# A nanobody against an anti-sigma factor antagonist

The target is an anti-sigma factor antagonist from Eubacteriales.

Target sequence: MAVAYTTHNRMLTVALSGDIDHHRVKGLVQDLEREIDEVLPRQLIVDCAGITFMDSSGIAVLLRLWQRMEELAGTIQVTGLPDQPARVLRAAGLQRLIPLT

Starting nanobody, numbered sequentially along the chain: EVQLVESGGGVVQPGGSLRLSCAASGFTVSKQFMHWVRQAPGKGPEWVSSITPRGGYELYADSVKGRFTISRDNSKNTLYLQMNSLRPEDTALYYCARTGPFGSSDSDSNNVFDYSSQGTLVTVSS

Predicted starting complex, target first:
Amino acid sequence: MAVAYTTHNRMLTVALSGDIDHHRVKGLVQDLEREIDEVLPRQLIVDCAGITFMDSSGIAVLLRLWQRMEELAGTIQVTGLPDQPARVLRAAGLQRLIPLT
Amino acid sequence: EVQLVESGGGVVQPGGSLRLSCAASGFTVSKQFMHWVRQAPGKGPEWVSSITPRGGYELYADSVKGRFTISRDNSKNTLYLQMNSLRPEDTALYYCARTGPFGSSDSDSNNVFDYSSQGTLVTVSS
């Protein structure tokens, strides 16, 4: 699993690739928290085009990021969802909180 | 001091019902994003359900949708999970959790939520 960051003004884009599961989420969250605290973005874009698999741990990560962006008075959105992760997130109803494009 | 105490677990037959409670202290449940997470033997943690601050939305994992209902009682500062039509695959240790302050999670934990280490055990067996 890999994470790449791109910053443009107050917009932070996080590109995720590989499998997102309960073995990987602790390190992922730690990396994300560190980068967000450094950038203090007004917009967080989670680019999921490279994700190959997602279980319910991916929902937990996104809910945690949603809460952080609420604390920063910013926004979050998810882009580029492949079919399998999109099914997981839509089944949970996550689109009610986070735009999934 | 933040404290979450789960109760209501037990042994029940398939098709039965249980209601889990999570008594919170040290913070106000209605002001936090609250969650139920479960962990079956030999499995990783599985997110089950969430309720947003001020009760705007309830979210459910597909595996429990239509059978489980998350709710809260603000006067008692308590989170609930009503579990109906229980199945053997629902057997797990159930935890309530909140989304804690950013950066406050135990770095040695596999969990992305701030919750107690105890939980309440639900066993569904004939």

All structures and binding effects here come from computation, not measurement.

## Around target residues 63 to 67, Arg96 and Leu97

What is the net effect of changing binder threonine 99, which rests against target Arg64 and Gln67, to glutamine? A net loss in predicted binding, so the starting design remains the baseline. The variant cannot be placed reliably on the target, so crowding by the longer side chain is only a guess.

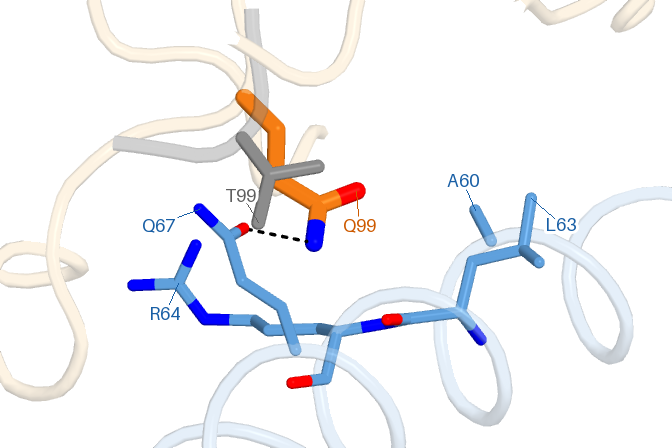
Threonine 99 to glutamine, with the old side chain gray, the new one orange, and target Ala60, Leu63, Arg64 and Gln67 blue. In every panel, a dashed line is a polar contact in that particular model; the discussion ignores those that don't recur across predictions.

Binder Phe33 lies against target Leu63, Trp66 and Leu97. Would changing phenylalanine 33 to methionine improve our hit? Yes, a large predicted improvement, and this becomes the baseline. Met33 keeps Leu63 and Trp66, leaves Leu97 and gains a backbone hydrogen bond with target Gln67, while binder Gly103 gains one with target Glu33. A flexible chain may fit here better than a rigid ring.

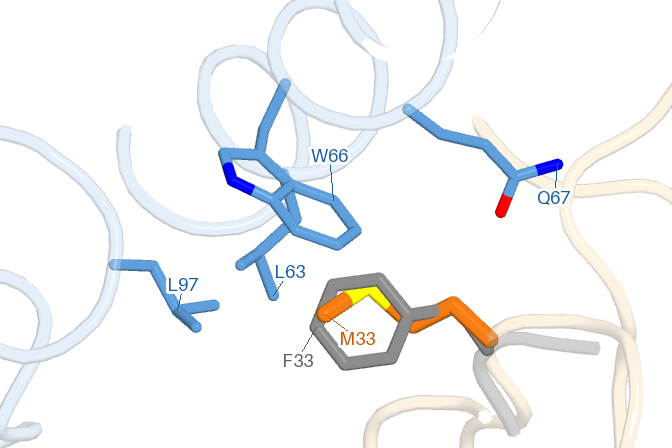
Phenylalanine 33 to methionine, beside target Leu63, Trp66, Gln67 and Leu97.

Is binding lower or higher after changing binder tyrosine 57, which contacts target Arg96 and Leu97, to phenylalanine? Neither; the prediction is essentially the same, and the baseline stands. The ring keeps those contacts, suggesting that the hydroxyl adds little.

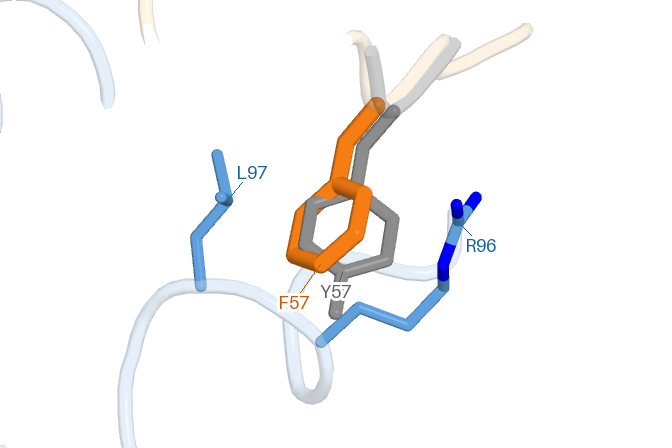
Tyrosine 57 to phenylalanine, beside target Arg96 and Leu97.

Binder Met33 meets target Leu63, Trp66 and Gln67. Does changing methionine 33 to isoleucine leave the target bound more firmly? No, less firmly, by prediction. Ile33 touches the same residues but lacks the hydrogen bond with Gln67. Neighboring contacts rearrange, with binder Trp47 losing target Leu63 and binder Thr99 no longer resting against Gln67. Branching near the backbone may suit this spot poorly.

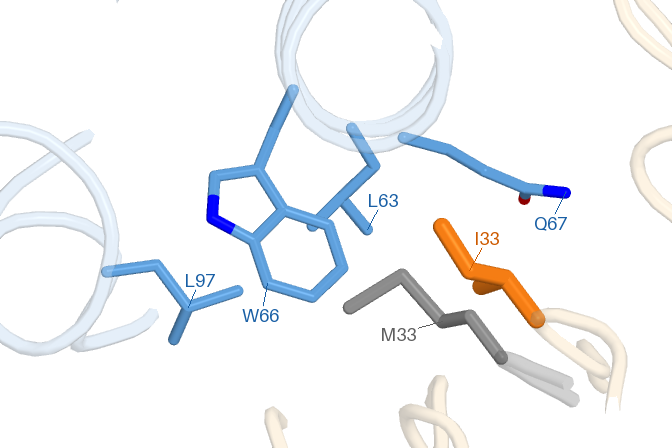
Methionine 33 to isoleucine, beside target Leu63, Trp66, Gln67 and Leu97.

What is the net effect of changing binder proline 53, which sits against target Trp66, to isoleucine? A computed net loss. Ile53 finds no lasting partner, and binder Leu59 loses target Leu97, although other binder residues gain contacts with Trp66 and Gln67. Proline's compact ring probably both shapes the loop and fits against the tryptophan.

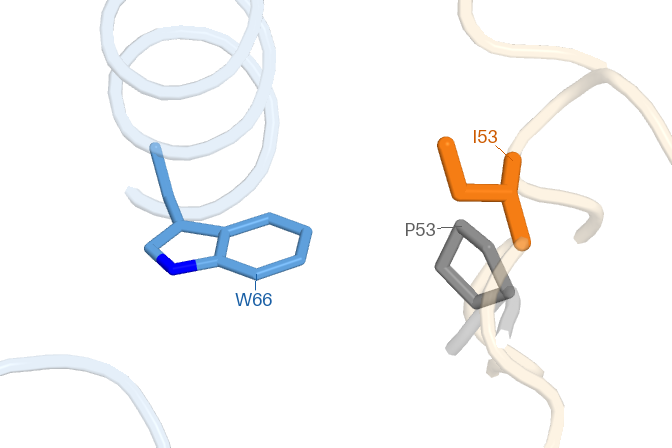
Proline 53 to isoleucine, beside target Trp66.

## Side chains of the CDR3 and CDR2 loops

Binder Phe102 nestles among target Glu33, Ile36, Asp37, Arg64, Leu65 and Arg68. Would changing phenylalanine 102 to aspartate improve on the baseline? No, a predicted setback. Asp102 holds no stable contact, and the bond between binder Gly103 and target Glu33 disappears. A small carboxylate probably cannot fill the ring's space, and the nearby target acids may repel it.

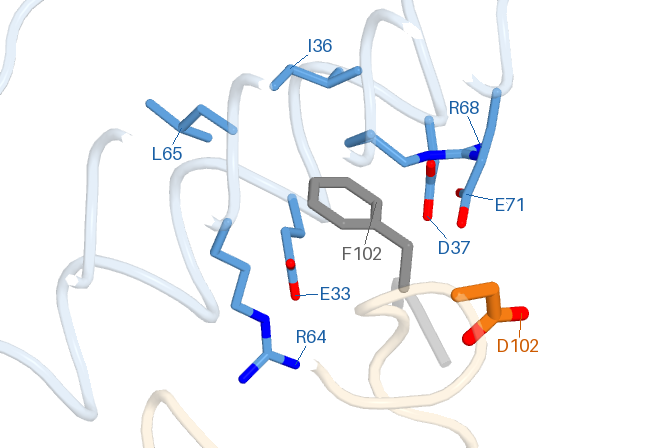
Phenylalanine 102 to aspartate, beside target Glu33, Ile36, Asp37, Arg64, Leu65, Arg68 and Glu71.

Binder Ser105 has no consistent target partner in this baseline. Is binding lower or higher after changing serine 105 to aspartate? Neither; modelled binding is about the same, and serine stays. Asp105 also finds no partner, so its charge may simply face solvent.

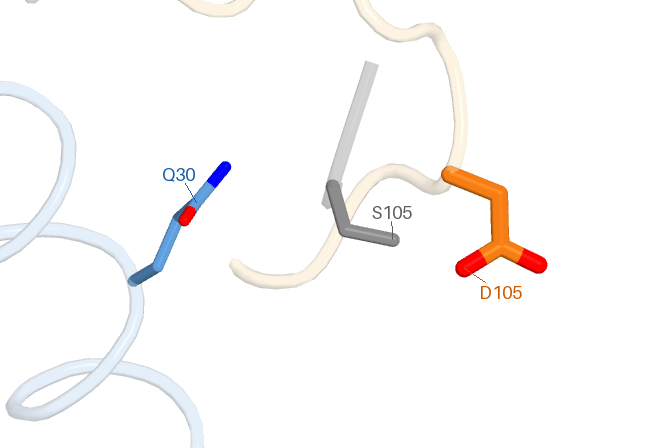
Serine 105 to aspartate, near target Gln30.

Back at the binder tyrosine against target Arg96 and Leu97, does changing tyrosine 57 to isoleucine give a firmer hold? Yes, the predicted hold is firmer, and Ile57 joins Met33 in the baseline. Its partners are unchanged, so the contacts alone do not explain the gain. A branched aliphatic chain may fit more snugly than either aromatic ring.

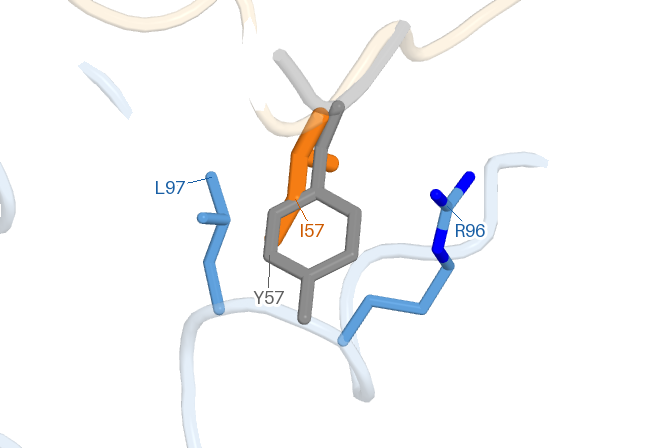
Tyrosine 57 to isoleucine, beside target Arg96 and Leu97.

## CDR3 along target Lys26, Glu33 and Arg64

What is the net effect of changing binder glycine 100, which only grazes target Arg64, to glutamine? A net loss in predicted binding. Gln100 leans on Arg64 and forms a backbone hydrogen bond with it, but binder Thr99 loses its own, and binder Phe102 loses target Asp37 and Leu65. The added side chain seems to gain contact at its neighbors' expense.

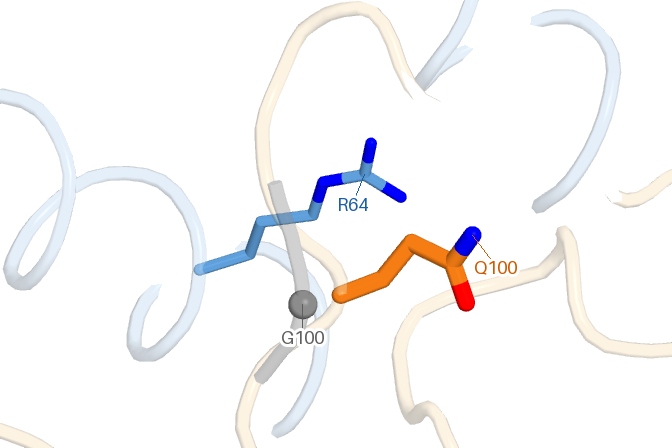
Glycine 100 to glutamine, beside target Arg64.

Binder Asn110 just brushes target Lys26. Would changing asparagine 110 to aspartate improve our hit? No, it is predicted to be a lateral change and is not kept. Asp110 does form a salt bridge with Lys26, but the cost of drawing both charges away from water may cancel the benefit.

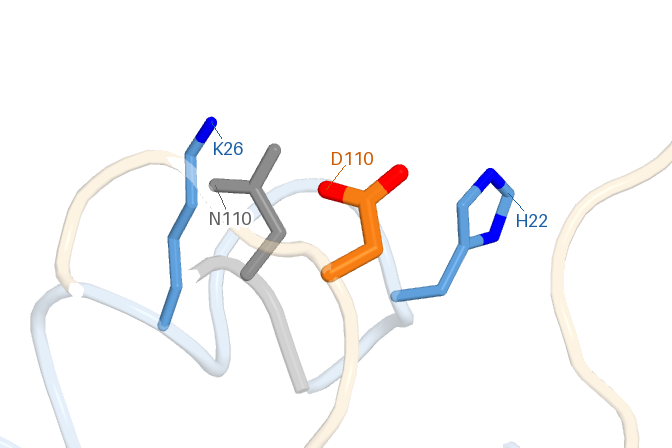
Asparagine 110 to aspartate, near target His22 and Lys26.

Is binding lower or higher after changing binder serine 109, also in faint contact with target Lys26, to tyrosine? Lower, as computed. Tyr109 settles on no target residue. Binder Thr99 loses its backbone bond with target Arg64, while binder Phe102 and Val112 lose target Leu65 and Val29, respectively. The bulky ring may shift the whole loop.

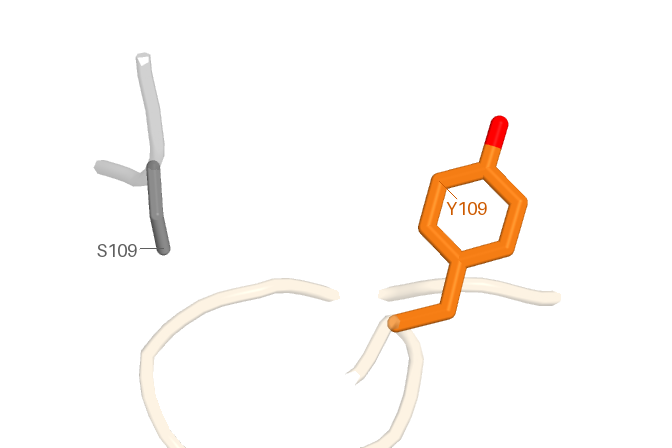
Serine 109 to tyrosine, with the old binder overlaid on the new pose and no target residue close enough to draw.

Binder Pro101 shares a backbone hydrogen bond with target Arg64. Does changing proline 101 to glutamine leave the target held more firmly? No, less firmly in the prediction. Gln101 scarcely reaches Arg64, binder Thr99 loses its bond there too, and binder Phe102 loses target Leu65. Proline's stiffness probably keeps this stretch of backbone in position.

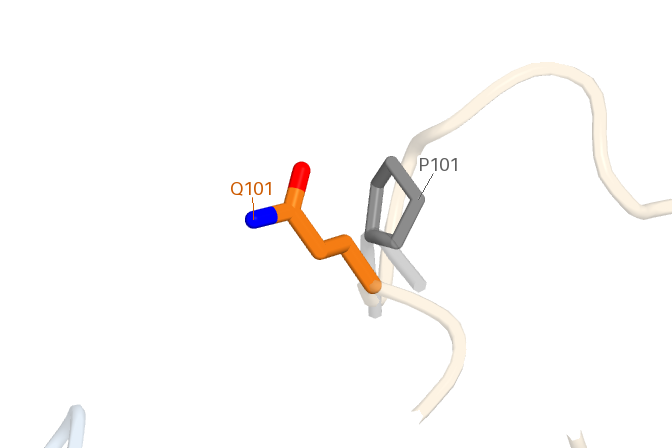
Proline 101 to glutamine, with no target residue close enough to draw.

Binder Ser107 makes a backbone hydrogen bond with target Lys26. What is the net effect of changing serine 107 to asparagine? No net effect is predicted, and the baseline stands. Asn107 has no lasting contact, which suggests that the bond contributes little.

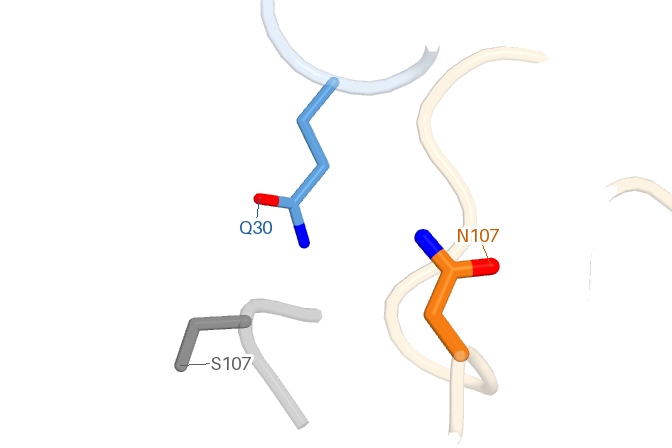
Serine 107 to asparagine, near target Gln30, with the old binder overlaid on the new pose.

Would changing binder asparagine 110, with its light touch on target Lys26, to glycine be an improvement? No, it is a sideways move in computed binding, and asparagine stays. Gly110 only skims target Val25 and Lys26. As with aspartate, the side chain here seems to matter little.

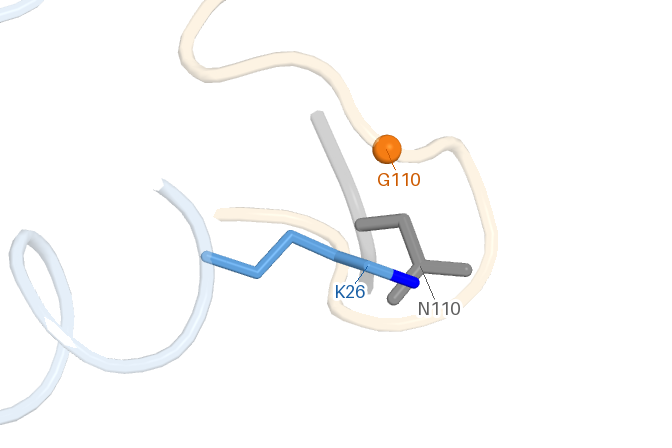
Asparagine 110 to glycine, near target Lys26.

Is binding lower or higher after changing binder serine 109, at the fringe of target Lys26, to aspartate? Neither, by prediction, so the edit is not kept. Asp109 still only grazes the lysine, and binder Phe102 loses target Asp37 at no evident cost. This position seems to tolerate a small side chain better than tyrosine.

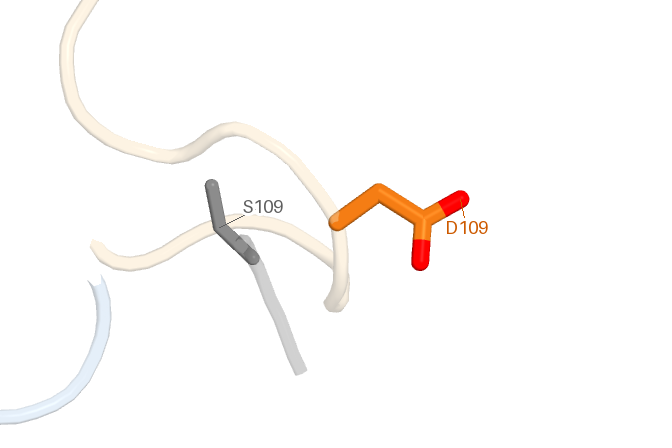
Serine 109 to aspartate, with the old binder overlaid on the new pose and no target residue near enough to show.

In this baseline, binder Thr99 rests against target Arg64 and Gln67 and hydrogen bonds with both. Does changing threonine 99 to proline tighten the hold? No, the modelled hold is weaker. Pro99 touches Gln67 but makes neither bond. Binder Gly100 picks up a backbone bond with Arg64, while binder Thr52 and Leu59 lose target Leu97. Since glutamine also fares worse, threonine's small size and hydrogen bonding may both matter.

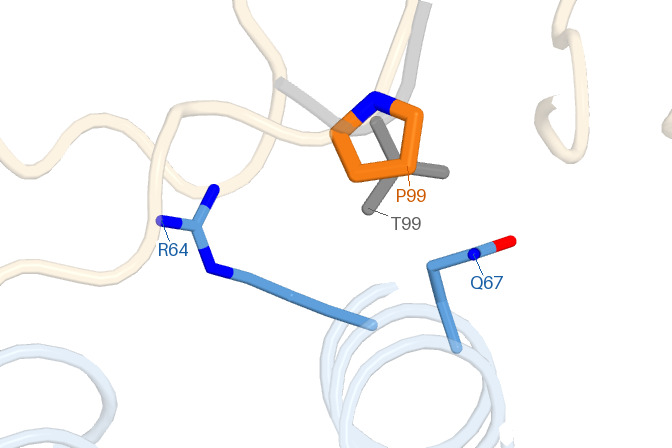
Threonine 99 to proline, beside target Arg64 and Gln67.

Binder Val112 tucks among target Val25, Val29, Ala60, Val61 and Arg64, sharing a backbone hydrogen bond with the arginine. What is the net effect of changing valine 112 to glycine? A predicted net loss. Gly112 keeps only a faint contact with Arg64, whose backbone bond with binder Thr99 gives way to one with Gly100. Removing the side chain probably leaves a hydrophobic hollow unfilled.

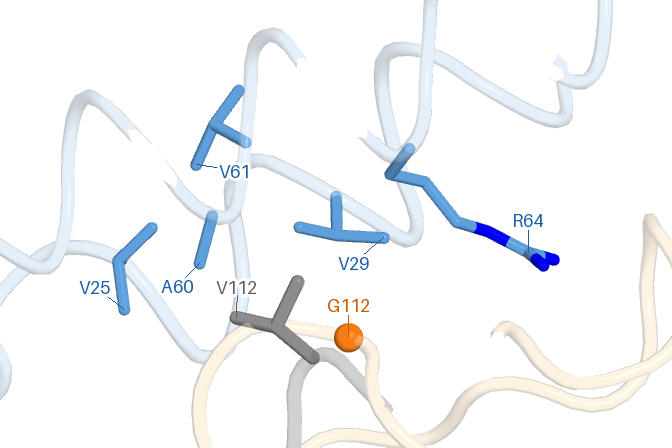
Valine 112 to glycine, beside target Val25, Val29, Ala60, Val61 and Arg64.

Binder Ser105 hydrogen bonds with target Glu33 in the current baseline. Would changing serine 105 to tyrosine improve our hit? No, the predicted change is lateral, and serine stays. Tyr105 gives up the bond and lies against target Gln30. Given that aspartate is also neutral, this position probably contributes little.

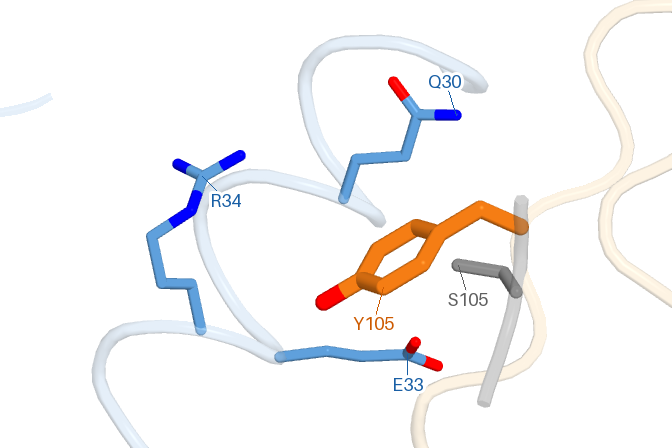
Serine 105 to tyrosine, near target Gln30, Glu33 and Arg34.

## The whole interface

The best design carries phenylalanine 33 to methionine and tyrosine 57 to isoleucine. Its predicted binding is far better than the start's, and its interface is modelled with confidence.

Final sequence: EVQLVESGGGVVQPGGSLRLSCAASGFTVSKQMMHWVRQAPGKGPEWVSSITPRGGIELYADSVKGRFTISRDNSKNTLYLQMNSLRPEDTALYYCARTGPFGSSDSDSNNVFDYSSQGTLVTVSS

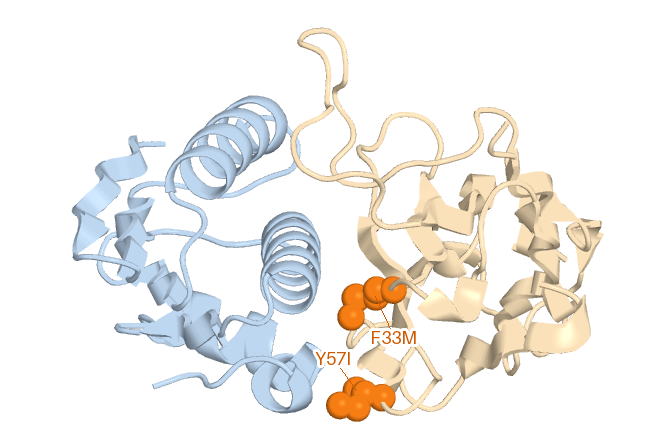
The final complex, with the target pale blue, the binder pale orange and the side chains that differ from the start as orange spheres.

So what does this target want? The predictions favor flexible methionine at binder position 33, against target Leu63, Trp66 and Gln67, and isoleucine over an aromatic ring at 57, against target Arg96 and Leu97. They favor keeping the binder's aromatic Phe102 and compact, hydrophobic Val112, its small, polar Thr99, and the residues likely to shape its loops: Pro53, Gly100 and Pro101. Binder Trp47, Leu59 and Phe113 also make hydrophobic contacts, though no variant tests them.

The predictions disfavor stripping away those hydrophobic side chains at 102 and 112, placing a bulky ring at 109, or disturbing the backbone bonds around target Arg64. Binder positions 105, 107 and 110 tolerate the edits tried but offer no predicted gain, even with a new salt bridge.